Swapping residues in a nanobody against a glyoxalase

The target is a glyoxalase from Alphaproteobacteria: MQFDHIGVVVKTLRRGRDLLGPPLRIRAWTREWEDPVNKVHVQFGHDASGVCYELIAPLGEESPVALALKQKSRILNHVAYLVEDLAAERERLRDAHCLPIAEPNPAVAYGGRPIQFFMSPLSLIIELIEAPGHKHQILPEG

The starting nanobody, numbered sequentially along its chain: QVQLVESGGGLVQPGRSLRLSCAASGYSIKGGWIAWYRQAPGKQRELVASINVGDQKSYADSVKGRFTISRDNGKNTVYLQMNSLKPEDTAVYYCNVLFSNYWGQGTQVTVSS

The two are predicted to dock like this:
């Protein structure tokens, strides 16, 4: 497994950039993605240590993060890892008492590759992404 | 304010069925990821089944083939159909909106001869 990002729920991507960027010294971001399958807008940036953050904004009132945002719960939402074999890693997570929340879905930010979310025994949400070697393309600072 | 109310629990013999309901108010289940959890005496709470916005469903291995999660958007209610019940299914069952800390009060299911 390779660490990919920490997911942070925000009202809008612009607000997320304006409020998360300065305190974490994230100076440049990827393009914005609209993901109708997962019903979110997402965007990625790296802090000075190379830690990647994913901004996650709701796409419509049916978005899975809309309630989290309304109630200000699980704003620091999940950690995500790149994997080579999602099925194998799912079985390993099951043996560690992590339960899949749903079946895998394609994610536009990873070229349509499958992602899957798990609930850990500590109530930490873990995302697995079957996109080995994926690198986020940071755009030049504007 | 969001409220989740579980119902449909009871005492049943092994091999019988129950249907649990989770009625939501102040929250539209159509836009949510909803899960059923259970907690047996002296044990940690465990995730049993979940249903996402697109009606994709996931189940714990211990209940696959016996339990079915579903939703009725018109009644703003999520269901857990529990077939072929076993004594190890005895627990308090809770519904939860995933990606939030919102929980119902729970409903007791007891499977005993």
């Amino acid at each position: 497994m390779q660490f990919d990002h920490i997911g942070v729920v925000v009202k809008t991507l612009r607000r997320g950039r304006d409020l998360l960027g300065p305190p974490l010294r994230i100076r440049a971001w990827t393009r914005e993605w609209e993901d109708p399958v997962n019903k979110v807008h997402v965007q990625f940036g790296h802090d000075a240590s190379g830690v990647c953050y994913e901004l996650i904004a709701p796409l419509g009132e049916e978005s899975p993060v809309a309630l989290a945002l309304k109630q200000k719960s699980r704003i620091l939402n999940h950690v995500a890892y790149l994997v080579e074999d999602l099925a194998a890693e799912r079985e390993r997570l099951r043996d560690a008492h992590c339960l899949p929340i749903a079946e895998p879905n394609p994610a536009v930010a990873y070229g349509g590759r499958p992602i899957q979310f798990f609930m850990s025994p500590l109530s930490l949400i873990i995302e697995l992404i079957e996109a080995p070697g994926h690198k986020h393309q940071i755009l030049p600072e504007g | 304010q969001v409220q989740l109310v579980e119902s449909g629990g009871g005492l049943v013999q092994p091999g019988r069925s129950l249907r649990l309901s989770c009625a939501a108010s102040g929250y539209s289940i159509k836009g949510g990821w909803i899960a059923w959890y259970r907690q047996a005496p002296g044990k940690q709470r465990e995730l049993v089944a979940s249903i996402n916005v697109g009606d994709q469903k996931s189940y714990a291995d211990s209940v696959k083939g016996r339990f079915t999660i579903s939703r009725d958007n018109g009644k703003n209610t999520v269901y857990l159909q529990m077939n072929s019940l076993k004594p190890e299914d005895t627990a308090v069952y809770y519904c939860n909106v995933l990606f939030s800390n919102y929980w119902g009060q729970g409903t007791q299911v007891t499977v005993s001869s």

However plausible they look, the structures and binding effects described here are all computed, and none has been measured.

1. S100T+Y102K is predicted to weaken binding relative to the starting design, which remains the reference. In the nanobody's CDR3, S100 rests against target L67 and Y102 against target Q71. Threonine adds a methyl group, while lysine replaces an aromatic ring with a flexible, charged chain. The variant cannot be placed reliably on the target, so there are no new contacts to show which swap is responsible.

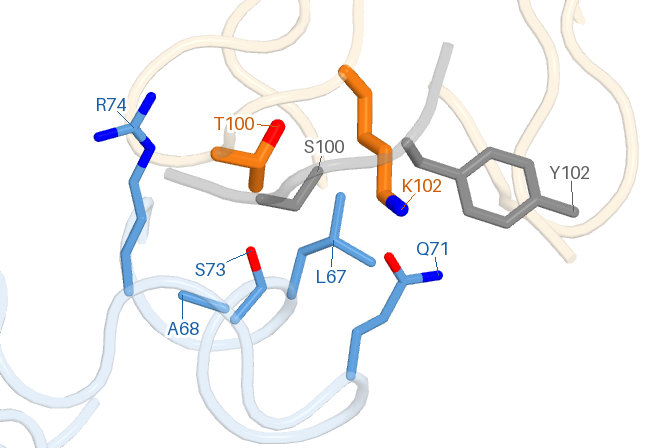
S100T+Y102K near target L67, A68 and Q71, with old side chains in gray, new ones in orange and target residues in blue. Dashes in these pictures mark polar contacts in a single prediction; some don't hold up in repeat predictions, and the text doesn't count them.

2. N52V+S58V leaves predicted binding about where it was, and the reference stays. Both of these CDR2 residues touch target A102, and S58 also hydrogen-bonds to the backbone of target P100. Valine cannot make that side-chain bond, although it offers more nonpolar surface. Those effects might cancel, but the variant's pose is too uncertain to tell.

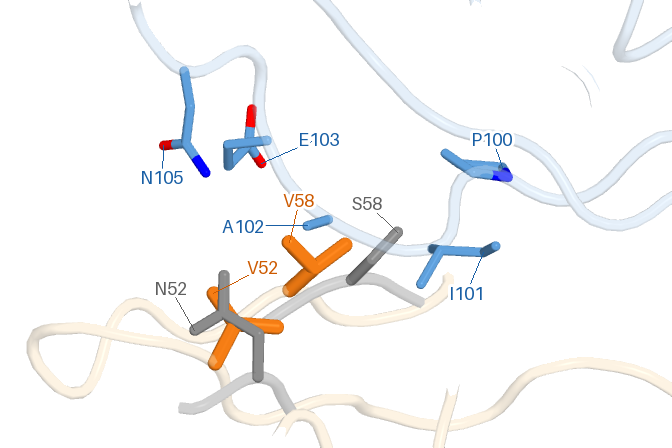
N52V+S58V beside target P100, I101, A102 and E103.

3. S50P+S58F is predicted to strengthen binding greatly, and becomes the reference. These CDR2 serines give up hydrogen bonds to the target backbone, at I101 and P100 respectively. In their place, P50 packs against target L99 and I101, and F58 lies along target P100, I101, A102 and E103. Binder Q56 gains a hydrogen bond to the E103 backbone and binder F99 reaches I101, while binder N52 loses touch with A102. This largely nonpolar target loop seems to reward broad packing, though the step cannot divide the credit between the swaps.

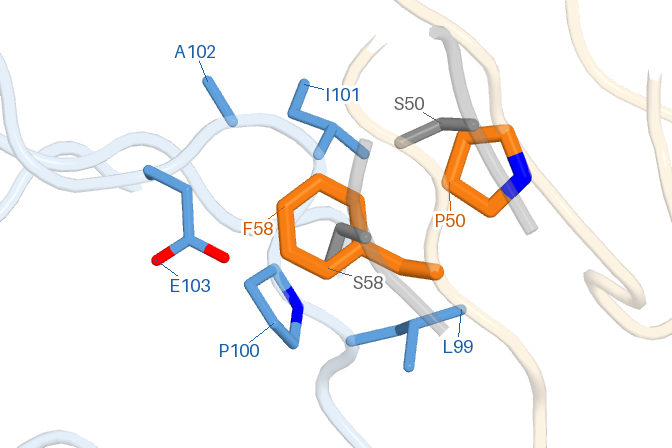
S50P+S58F with the target loop from L99 to E103.

4. With F58I+S100G, predicted binding weakens sharply, and both swaps are dropped. Isoleucine puts a shorter, branched side chain where the flat ring spans target P100 to E103. Glycine removes the side chain next to target L67 and may loosen CDR3. Either could hurt, and no dependable pose emerges to separate them.

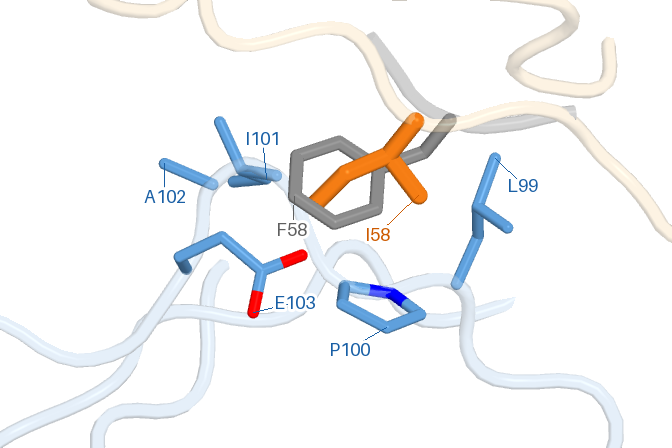
F58I alongside target residues L99 to E103.

5. P50F+S100D is predicted to weaken binding by a large margin, so the reference holds. The new contacts are unknown because the variant's placement is uncertain. Phenylalanine may be too bulky for the space proline fills against target L99 and I101, and aspartate brings a charge beside the nonpolar target L67, where shedding water would be costly.

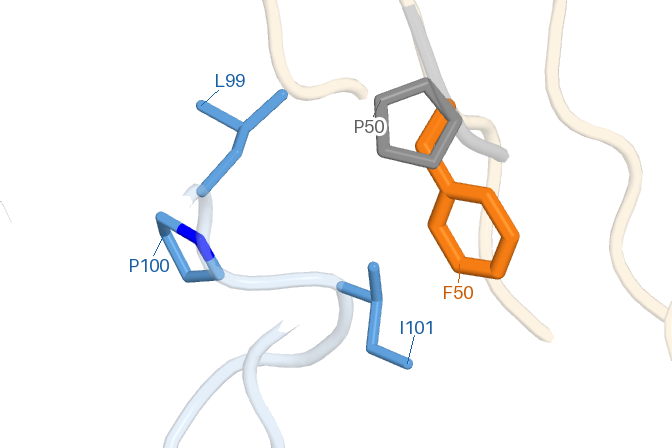
P50F, with the variant laid onto the earlier design's pose, near target L99, P100 and I101.

6. S28T+F58S gives much weaker predicted binding and is not kept. Position 28, in CDR1, has no lasting contact with the target as either residue, which points to position 58. The restored serine recovers its hydrogen bond to the target P100 backbone, but the ring's packing from P100 to E103 disappears. That bond appears to be a poor exchange for covering the loop.

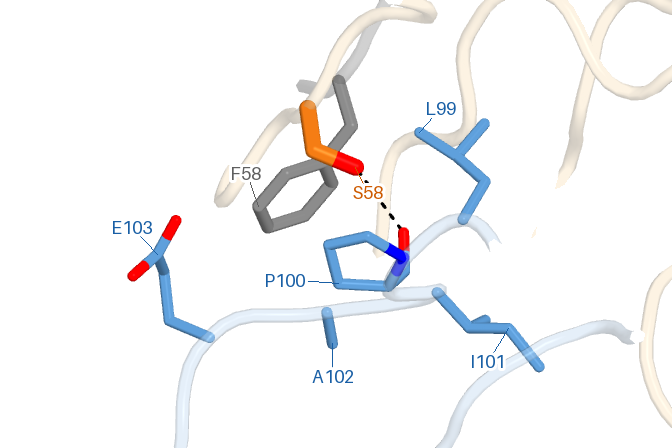
F58S next to the target stretch from L99 to E103.

7. P50S+L98I is predicted to weaken binding severely, leaving the reference unchanged. Before the swaps, binder P50 meets target L99 and I101, and L98 in CDR3 also leans on I101. Serine gives up proline's nonpolar ring and backbone constraint, while isoleucine moves leucine's branch closer to the backbone. With no trustworthy pose, this step alone cannot say which matters more.

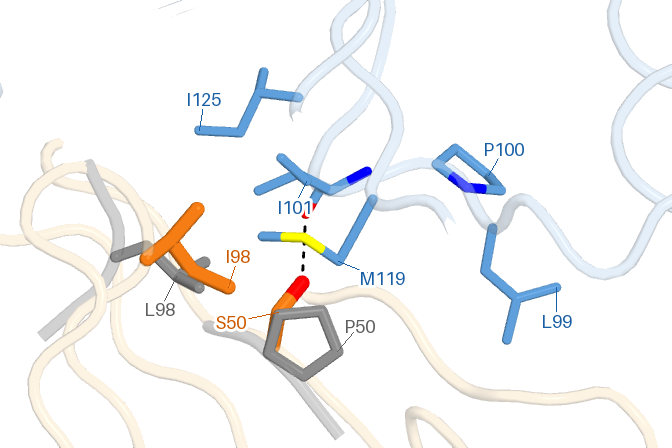
P50S+L98I among target L99, I101, M119 and I125.

8. S100T+N101E is predicted to strengthen binding, and both swaps enter the reference. In CDR3, T100 keeps serine's contact with target L67 and extends to A68, plausibly through its extra methyl group. The backbone hydrogen bond at binder position 101 shifts from target S73 to Q71, and binder K64 no longer sits close to the like-charged target R94. Any of these could help. S100T also appears in step 1 with the opposite outcome, so its partner swap or the surrounding design evidently matters.

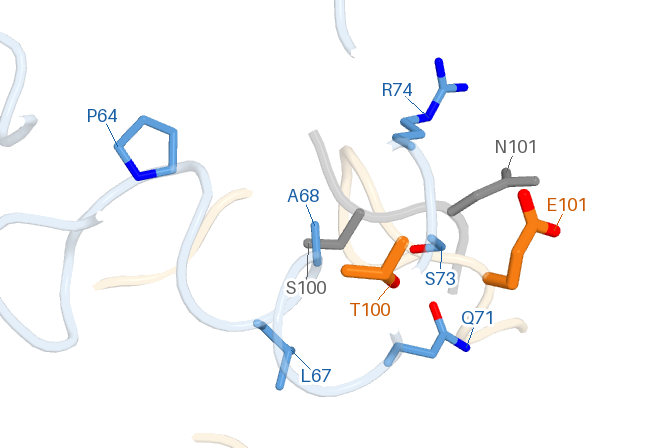
S100T+N101E with target L67, A68, Q71 and S73.

9. F58L+E101M weakens predicted binding considerably and is set aside. In the current reference, F58 covers target L99 through E103, and E101 makes the backbone hydrogen bond with target Q71. The variant has no reliable placement to compare. Methionine could in principle keep a backbone bond, so together with steps 4 and 6, suspicion falls on losing the ring: hydrophobicity alone may not be enough at position 58.

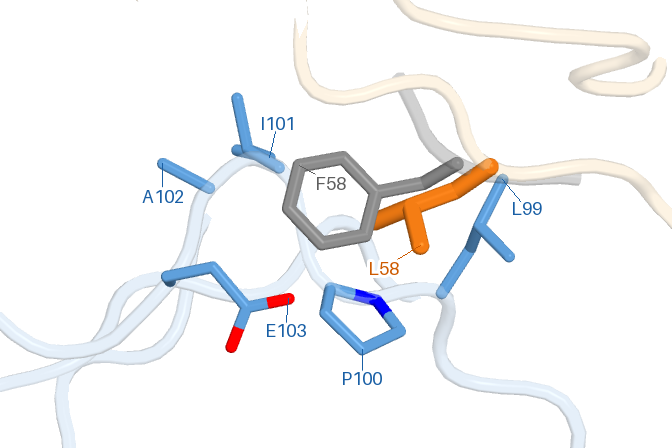
F58L beside target L99, P100, I101, A102 and E103.

10. V53S+Y102S is predicted to strengthen binding, making this the new reference. Position 53, in CDR2, only grazes the target, at K39 and E62 as valine and at K39 as serine. At position 102, tyrosine's packing against target L67 and Q71 gives way to a serine hydrogen bond with Q71, while binder E101 loses its backbone bond to that residue. A small hydroxyl group may suit the glutamine's amide, although a contribution from V53S cannot be excluded.

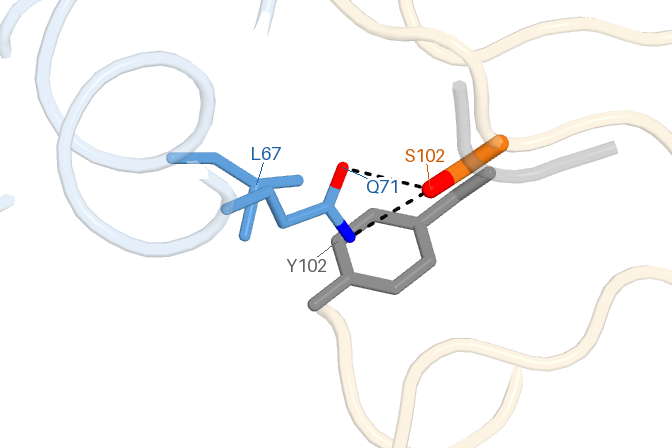
Y102S with target L67 and Q71.

11. For W33F+T100M, the prediction is far weaker binding, and neither swap stays. In CDR1, W33 touches target P64 and A102, whereas the smaller phenylalanine reaches only P64. In CDR3, threonine's packing on target L67 and A68 becomes methionine's glancing contact with L67, Q71, S73 and R74. Binder F99 gains target R74 but loses I101, binder V2 leaves L67, and the bond from S102 to Q71 goes. The long methionine may displace CDR3, but the smaller ring could share the blame.

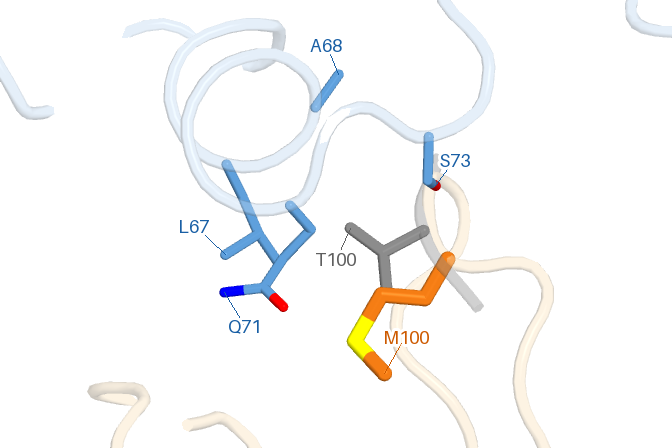
T100M near target L67, A68, Q71 and S73.

12. E101D+S102K makes little difference to predicted binding, so the reference stands. E101 only brushes target Q71 and S73, and aspartate brushes S73 alone. Lysine at 102 replaces the hydrogen bond to Q71 with packing against it. That suggests this particular bond is replaceable, and cautions against giving it all the credit for step 10.

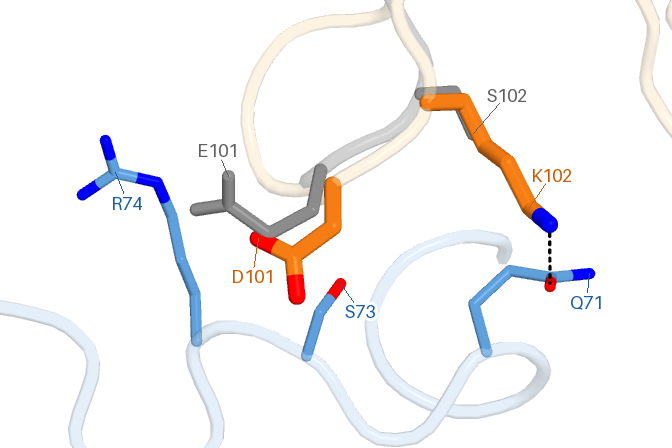
E101D+S102K alongside target Q71, S73 and R74.

13. After G54N+E101D, predicted binding is essentially unchanged, and the pair is not adopted. Position 54, in CDR2, has no consistent target contact before or after. D101 sits more firmly against target S73 than glutamate does, while framework residue D61 loses its packing on target R94. These shifts may offset each other or simply be too small to matter.

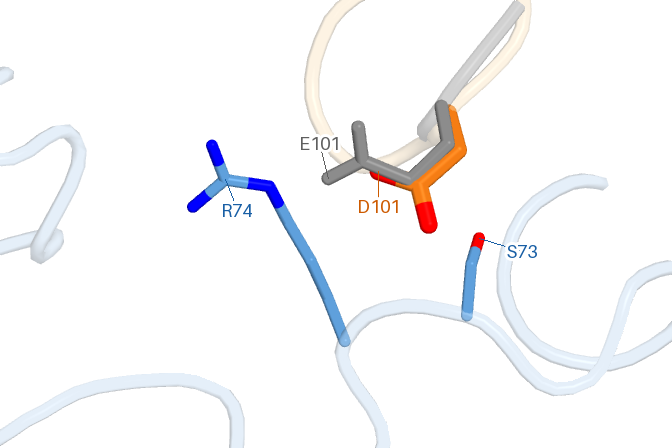
E101D next to target S73 and R74.

14. G54N+K57T is predicted to leave binding much the same, and the reference is retained. Neither CDR2 position engages the target steadily, with either the old or the new residue. That probably explains why adding an amide and removing a positive charge have so little effect.

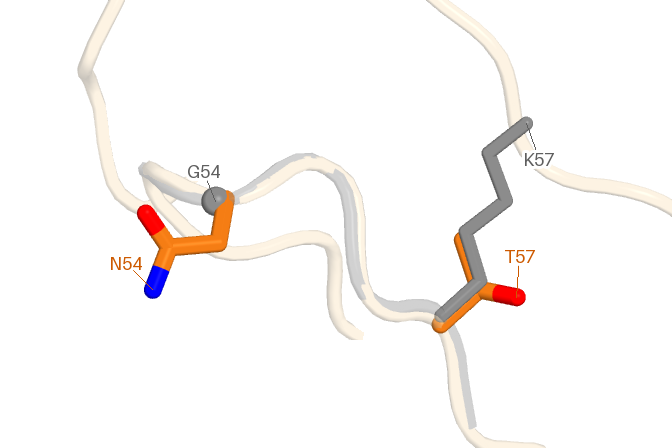
G54N+K57T, with no target residue close enough to be drawn.

15. G54N+L98I has no appreciable effect on predicted binding and is not carried forward. Position 54 again makes no stable contact. At position 98, leucine's packing on target I101 becomes isoleucine's light touch on I101 and M119. Tolerance of L98I here makes P50S the likelier cause of the loss in step 7, though the surrounding design has changed since then.

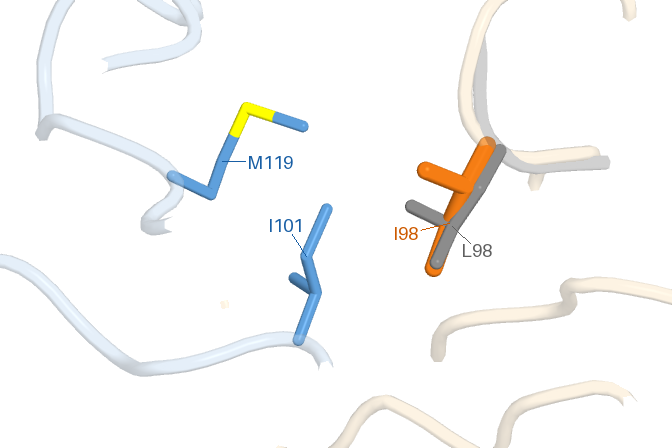
L98I beside target I101 and M119.

The best design is the reference from step 10, which carries S50P+V53S+S58F+S100T+N101E+Y102S. It is predicted to bind far more strongly than the starting nanobody, and its interface is modelled with confidence.

Its sequence is: QVQLVESGGGLVQPGRSLRLSCAASGYSIKGGWIAWYRQAPGKQRELVAPINSGDQKFYADSVKGRFTISRDNGKNTVYLQMNSLKPEDTAVYYCNVLFTESWGQGTQVTVSS

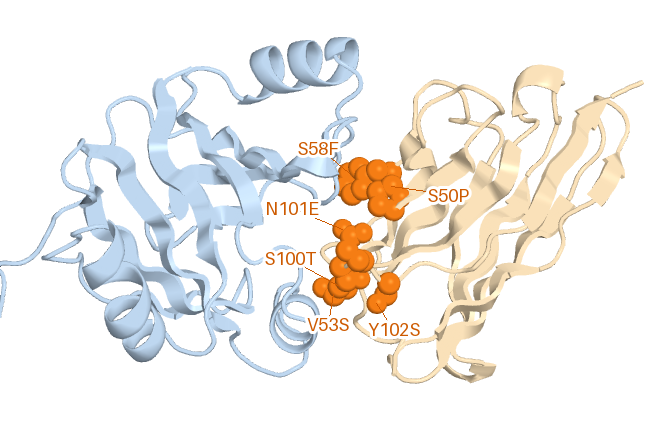
The whole final complex, with the target in pale blue, the binder in pale orange and side chains that differ from the start as orange spheres.

Above all, the predictions favor nonpolar coverage of the target loop from L99 to E103, with a compact proline at binder position 50 and a flat phenylalanine at 58. Binder W33, L47, L98 and F99 add packing along that loop, while N52 and Q56 hydrogen-bond to its backbone. Nearby, binder D61 forms a salt bridge with target R94, although no swap tests its importance.

Around target L67, A68 and Q71, the favored design has a small threonine at binder position 100 and a serine at 102, with binder V2, Y27 and V97 also resting on L67. Positions 54 and 57 tolerate the swaps tried, and in this design so does position 98, as do aspartate at 101 and lysine at 102.

The predictions argue against replacing F58 with serine or an aliphatic residue, placing phenylalanine or serine at 50, and shrinking W33 while putting methionine at 100. Glycine and aspartate at 100 also appear only in variants predicted to bind much more weakly. Because every swap comes paired with another, these preferences are inferences, and the best supported is to keep the aromatic ring at position 58.